# Side-chain swaps in a nanobody against heat shock protein 15

Heat shock protein 15 is a small ribosome-associated bacterial protein, here from Pseudomonadota. The site comprises two loops, an adjoining strand and neighbouring helices.

Target sequence: MEKNDGVRLDRWLWSARFFKTRQNAADAVRSGRVLINEQRTKPAKTVRTGDKLQIRKAAFRYLIEVTVLTEKRVGPAIAASLYRESDESLQARRTLQEQMKAQRSSTRIQKGRPSKRDRRLIERLHGRGH

Starting nanobody, numbered sequentially along the chain: QVQLVESGGGLVQAGGSLRLSCAASGRTFSIVLMAWFRQAPGKEREFVAAVYKSGSTNYADSVKGRFTISRDNAKNTVFLQMNSLKPEDTAVYYCAALLSVRRGGSFWIYVYWGQGTQVTVSS

The two are predicted to dock like this:
Amino acid sequence: MEKNDGVRLDRWLWSARFFKTRQNAADAVRSGRVLINEQRTKPAKTVRTGDKLQIRKAAFRYLIEVTVLTEKRVGPAIAASLYRESDESLQARRTLQEQMKAQRSSTRIQKGRPSKRDRRLIERLHGRGH
Amino acid sequence: QVQLVESGGGLVQAGGSLRLSCAASGRTFSIVLMAWFRQAPGKEREFVAAVYKSGSTNYADSVKGRFTISRDNAKNTVFLQMNSLKPEDTAVYYCAALLSVRRGGSFWIYVYWGQGTQVTVSS
């Protein structure tokens, strides 16, 4: 049973609007797309204020700190206040976006397939975030 | 149970500055953050800045580097220093206090809003 000073991770992720449904949030946690304090976990893991989350969505990674606990899904404006994303996280996403654009343009101009190094870079961008 | 009084709005030329203040009174024990939101005509209310019980702060991308939220530790008062104002910053600015309280074993969010103060930035 959940303690009074925490919220289930899957519930919090849904409440803060990272995922459209609670089931989507739970699936993301089970598949390792959501880490808490740098570790894999379960949907039922209790999250508390100050916990650091890594959230993978599509090609991007979000690094956030939980600032407010709630079990109710809030509107988009209020959701922005429930966590704090670091400037480093934002910058890493922007850098990744630029790399993906440059790689796509370069590959389309050149005849032939990407090298092994290019494939590893592409995989890192999809899985690692920077 | 929480009352919020805003002040400091007005008309200013682009590039200018304004300082908003918000004083909270009443049952303030459960406040976990105080924040500023804004709403321009025909648009949805949006988050601007917050200061948390811990003292940490959070800003919307559109205002980072230009706006600073701060708190007077001697009073339940928060300020929003707005520098380098742009016409796009024109809006009614609302102070908000968010309470996260446990009821029946669940966390509930309650939001108290001020009346709003108009900020108009002329070009």

All structures and binding effects are computed rather than measured, and may be mistaken. Each mutant is compared with the baseline, the best design so far. Swaps are always in the nanobody.

## Serine 56 to aspartate, asparagine 58 to serine

In CDR2, Ser56 grazes target Arg84, while Asn58 rests against it and hydrogen-bonds to the target backbone at Ala80 and Tyr83. This pair is predicted to strongly disfavor binding. Asp56 forms a salt bridge with Arg84 but approaches the like-charged target Glu65, and Ser58 loses both hydrogen bonds, costs that probably outweigh the bridge.

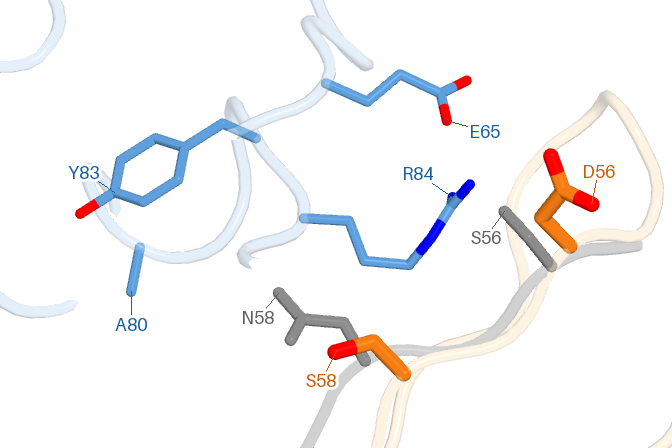
Serine 56 to aspartate and asparagine 58 to serine (old gray, new orange), with target Glu65, Ala80, Tyr83 and Arg84 (blue). The close-ups each come from a single predicted structure, whose polar contacts are dashed; the discussion ignores those that don't recur across predictions.

## Tyrosine 52 to tryptophan, asparagine 58 to serine

Tyr52, in CDR2 with Asn58, touches target Thr67 and Ser81 and bonds to the latter's backbone. The mutant is expected to hold on far more loosely. No reliable pose emerges, perhaps because neither replacement reproduces the backbone bonds.

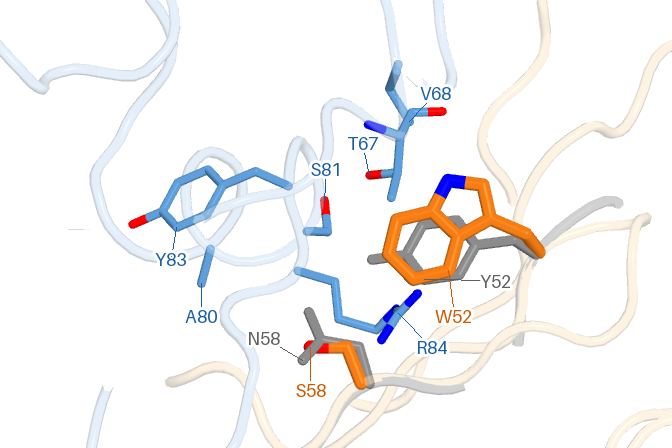
Tyrosine 52 to tryptophan and asparagine 58 to serine, overlaid on the baseline pose near target Ser81 and Tyr83.

## Serine 56 to glutamate, asparagine 58 to histidine

Both original residues lie by target Arg84. Against the baseline, this mutant loses heavily on predicted affinity. Its placement is uncertain; histidine's ring may not match asparagine's bonding geometry.

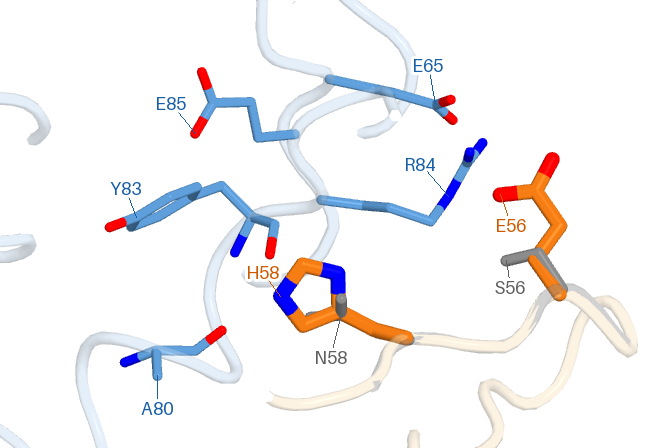
Serine 56 to glutamate and asparagine 58 to histidine, overlaid near target Glu65 and Arg84.

## Valine 32 to isoleucine, serine 100 to valine

Val32 in CDR1 contacts target Val68, and Ser100 in CDR3 bonds to the backbone of target Leu69. The modelled grip loosens sharply. The pose is unresolved, but valine's lack of a hydroxyl is a plausible cause.

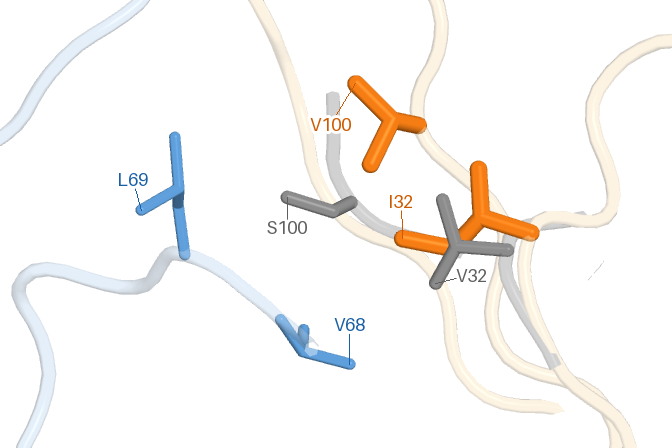
Valine 32 to isoleucine and serine 100 to valine, overlaid near target Val68 and Leu69.

## Arginine 102 to phenylalanine, valine 111 to alanine

In CDR3, Arg102 bonds to the backbone of target Asn4, and Val111 lies against target Ile78. Together, the swaps appear highly unfavorable to computed binding. No clear pose forms; removing a hydrogen-bond donor and trimming a hydrophobic contact could both matter.

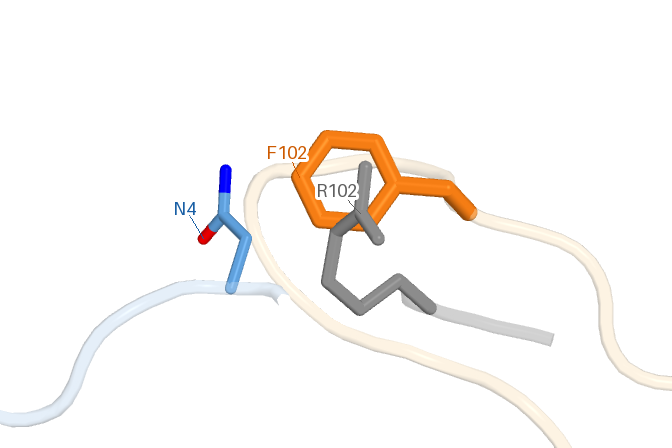
Arginine 102 to phenylalanine, overlaid near target Asn4.

## Tyrosine 52 to phenylalanine, asparagine 58 to alanine, arginine 102 to phenylalanine

All three original side chains bond to target backbone. The predicted hold is far weaker than the baseline's. The complex is poorly defined, plausibly because none of the new side chains can make those bonds.

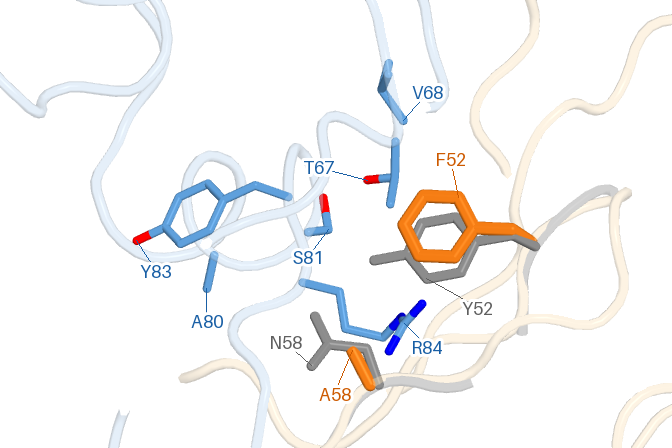
Tyrosine 52 to phenylalanine and asparagine 58 to alanine, overlaid near target Ala80, Ser81 and Tyr83.

## Tyrosine 52 to phenylalanine, serine 106 to isoleucine, isoleucine 109 to tyrosine

Tyr52 bonds to target Ser81; in CDR3, Ser106 skims target Glu71 and Ile109 meets target Thr70. Predicted affinity falls far below the baseline's. Without a dependable pose, the missing hydroxyls and added bulk remain only suspects.

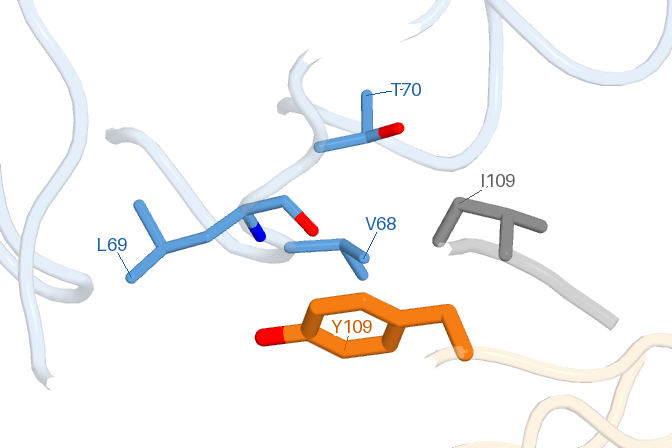
Isoleucine 109 to tyrosine, overlaid near target Thr70.

## Leucine 98 to phenylalanine, serine 100 to threonine, phenylalanine 107 to glycine

In CDR3, Leu98 touches target Ile78, Ser100 bonds to target Leu69, and Phe107 spans both target loops. The computed grip slackens greatly. No arrangement is convincing, possibly because glycine removes the bridging side chain and makes CDR3 more flexible.

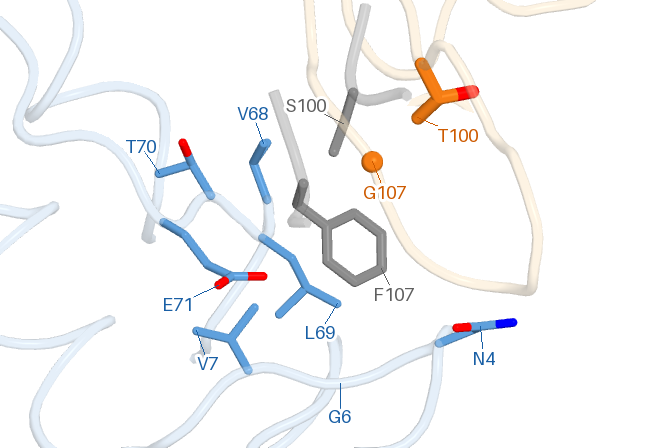
Serine 100 to threonine and phenylalanine 107 to glycine, overlaid near target Val7 and Leu69.

## Leucine 98 to methionine, arginine 102 to leucine

Leu98 and Arg102 contact target Ile78 and Asn4, respectively. This pair is predicted to hinder binding severely. The pose is again uncertain; leucine's inability to replace arginine's hydrogen bond may contribute.

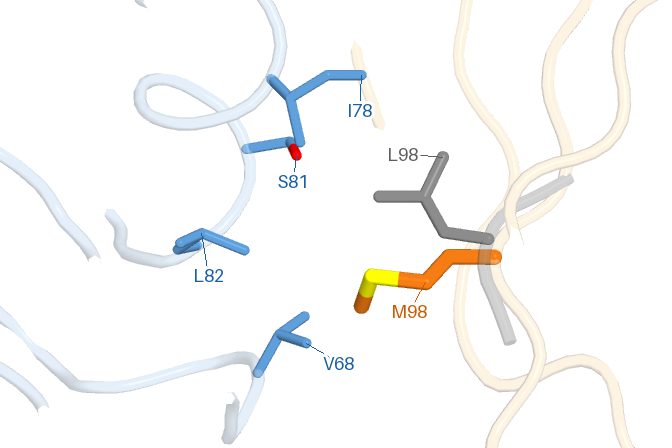
Leucine 98 to methionine, overlaid near target Ile78.

## Valine 32 to asparagine, phenylalanine 107 to tyrosine

Val32 touches target Val68, while Phe107 lies against target Asn4, Asp5, Val7, Leu69 and Thr70 and bonds through its backbone to target Glu71. The mutant is expected to hold on more tightly, and becomes the baseline. Tyr107 trades the Asn4 contact for target Gly6, and Asn32 has no lasting partner. A more polar ring may suit the loop, though these contacts hardly explain the gain.

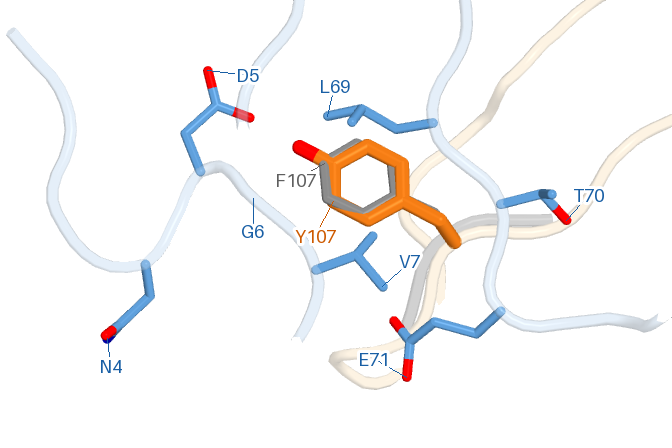
Phenylalanine 107 to tyrosine, with target Asp5, Gly6, Val7 and Glu71.

## Arginine 102 to valine, tyrosine 107 to aspartate

Arg102 bonds to target Asn4, and Tyr107 bridges the target loops. This mutant loses by a wide margin on predicted affinity. It cannot be placed reliably; aspartate may be repelled by target Asp5 and Glu71.

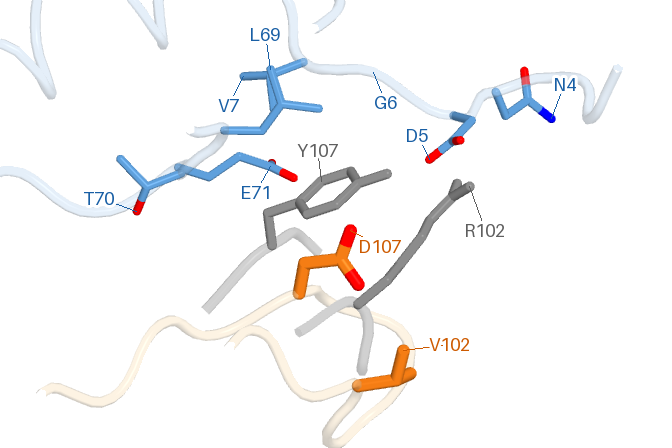
Arginine 102 to valine and tyrosine 107 to aspartate, overlaid near target Asn4, Asp5 and Glu71.

## Serine 100 to glutamate, serine 106 to tyrosine

Ser100 bonds to target Leu69, and Ser106 brushes target Glu71. The modelled grip weakens drastically. No settled pose results, and both replacements may be too large.

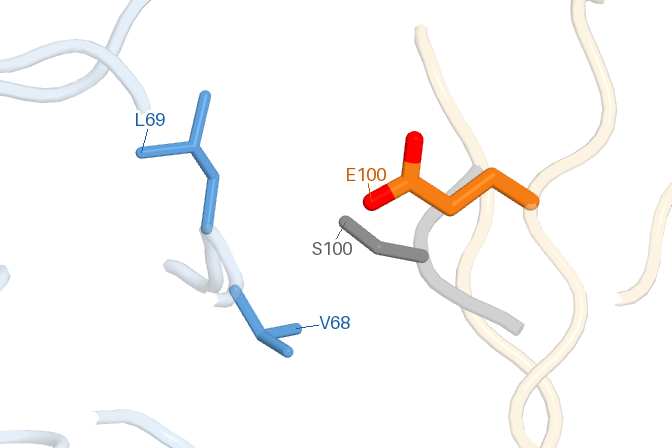
Serine 100 to glutamate, overlaid near target Val68 and Leu69.

## Asparagine 58 to tryptophan, arginine 102 to lysine

Asn58 bonds to target Ala80 and Tyr83, and Arg102 to target Asn4. The combination is predicted to strongly disfavor binding. The geometry is uncertain, but keeping the charge at 102 apparently cannot make up for losing the amide and guanidinium groups.

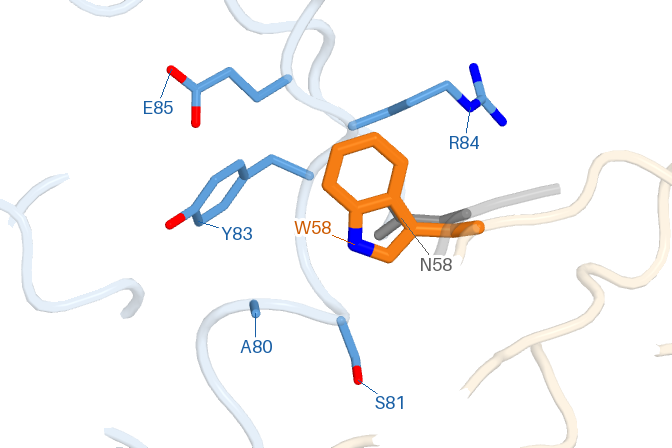
Asparagine 58 to tryptophan, with target Ala80, Tyr83 and Arg84.

## Tyrosine 52 to aspartate, threonine 57 to histidine

In this baseline, Tyr52 contacts target Thr67, Val68 and Ser81, while Thr57 grazes target Arg84. The predicted hold is looser. Asp52 makes no steady contact and His57 stays peripheral. Leu33 gains packing against target Val68 and Ser81, but Asn58 loses its bond to target Ala80 and Leu98 its packing on target Ile78. The tyrosine may therefore help seat the wider interface.

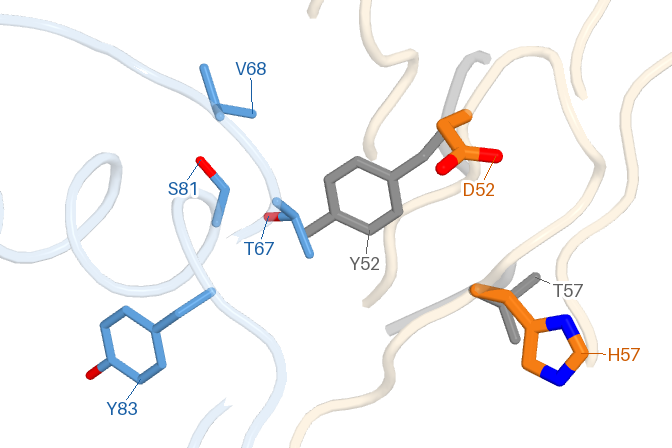
Tyrosine 52 to aspartate and threonine 57 to histidine, with target Thr67, Val68 and Ser81.

## Leucine 98 to isoleucine, tyrosine 107 to arginine, isoleucine 109 to valine

Leu98 meets target Ile78, Tyr107 both target loops, and Ile109 target Thr70. This mutant wins on predicted affinity and becomes the baseline. Arg107 forms a salt bridge with target Asp5 while retaining much of the packing, and Arg102 gains a bridge to target Glu71 and a bond to target Gly6. Val109 still meets Thr70, whereas Ile98 makes only glancing contact. Charge complementarity probably helps, although no swap is isolated.

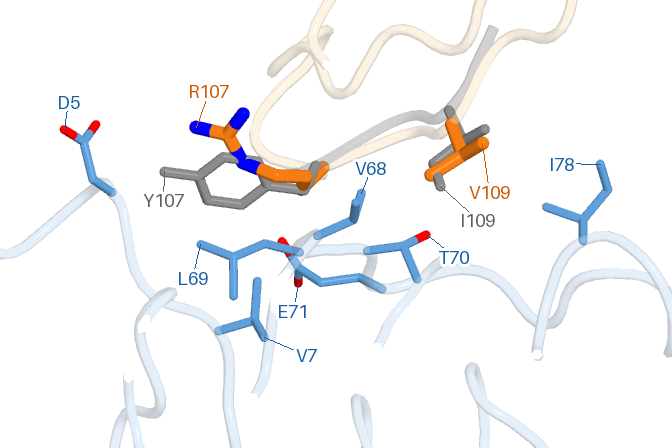
Tyrosine 107 to arginine and isoleucine 109 to valine, with target Asp5, Thr70 and Glu71.

## Leucine 33 to alanine, tryptophan 108 to glutamate

Leu33 in CDR1 skims target Val68 and Ser81; Trp108 in CDR3 leans on target Lys72. The computed grip tightens, and both swaps join the baseline. Glu108 keeps the Lys72 contact and adds a salt bridge, which plausibly outweighs Ala33 having no steady partner and Arg107 releasing target Thr70.

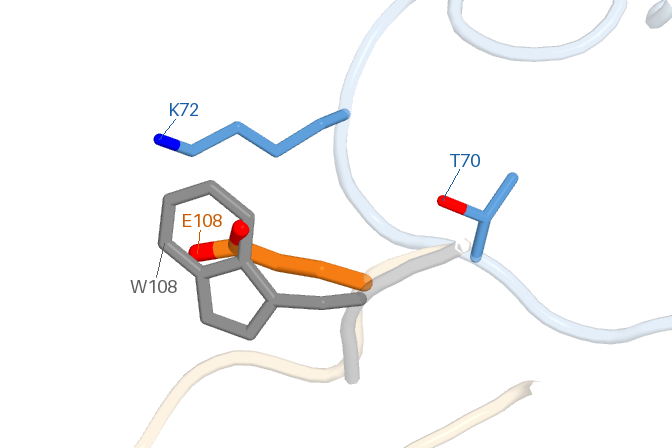
Tryptophan 108 to glutamate, with target Thr70 and Lys72.

## Tyrosine 52 to aspartate, asparagine 58 to proline, serine 106 to aspartate

Tyr52 now bonds to target Thr67 and Ser81, Asn58 to target Ala80 and Tyr83, and Ser106 brushes target Glu71 and Lys72. These swaps appear very damaging to modelled binding. No trustworthy pose remains, consistent with dismantling the CDR2 hydrogen bonds.

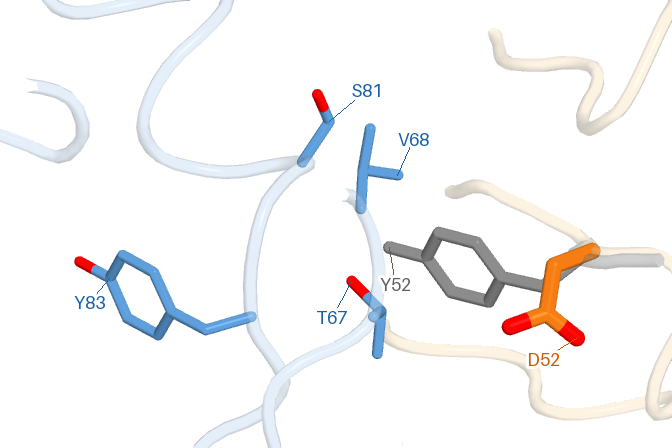
Tyrosine 52 to aspartate, overlaid near target Thr67 and Ser81.

## Glycine 105 to glutamate, valine 109 to arginine

In CDR3, Gly105 just reaches target Glu71, and Val109 rests on target Thr70. The mutant is expected to hold on far more loosely. Its pose is unclear; Glu71 may repel the glutamate, and arginine may crowd Thr70.

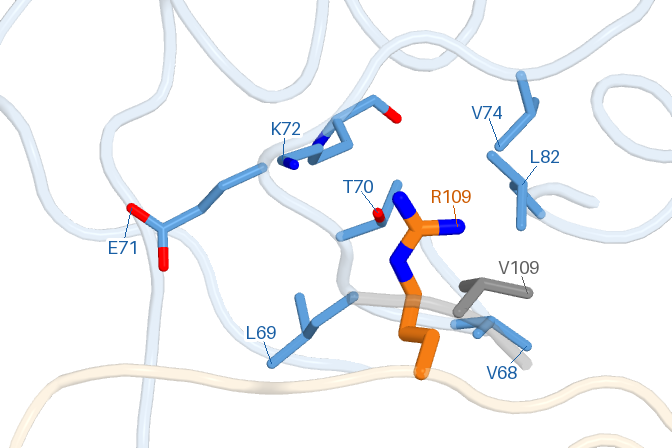
Valine 109 to arginine, overlaid near target Thr70, Glu71 and Lys72.

## The resulting design and the target's preferences

The best design carries Asn32, Ala33, Ile98, Arg107, Glu108 and Val109. It is predicted to bind far better than the start, with a confidently modelled interface.

Final sequence: QVQLVESGGGLVQAGGSLRLSCAASGRTFSINAMAWFRQAPGKEREFVAAVYKSGSTNYADSVKGRFTISRDNAKNTVFLQMNSLKPEDTAVYYCAAILSVRRGGSREVYVYWGQGTQVTVSS

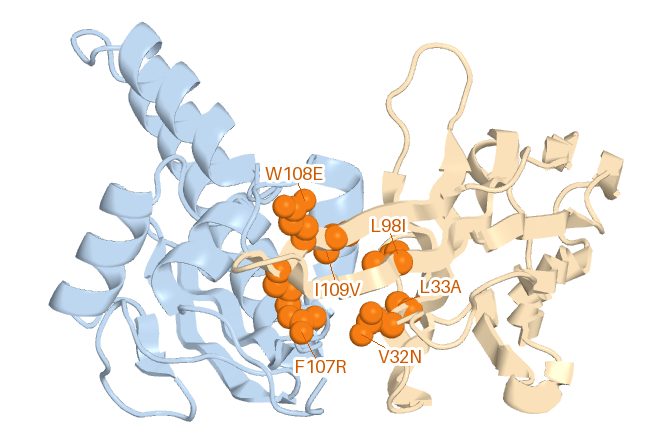
The final complex, with the target pale blue, the nanobody pale orange and the changed side chains as orange spheres.

The predictions favor keeping the nanobody's hydrogen bonds to target backbone, made by Tyr52, Asn58, Ser100 and Arg102. Every mutant altering one fares worse, though always alongside other swaps. Hydrophobic Phe37, Phe47, Val111 and Trp113 cover the target helix from Ala77 to Ser81, and a branched aliphatic residue at 109 suits target Thr70.

Around this core, the predictions favor complementary charges: Arg102 and Arg107 near target Asp5 and Glu71, and Glu108 against target Lys72. Framework Asp61 and Lys64 likewise pair with target Arg94 and Asp87. The changes to avoid appear to be glycine or aspartate at 107, extra bulk at 100 or 109, and new acidic side chains facing the target's own.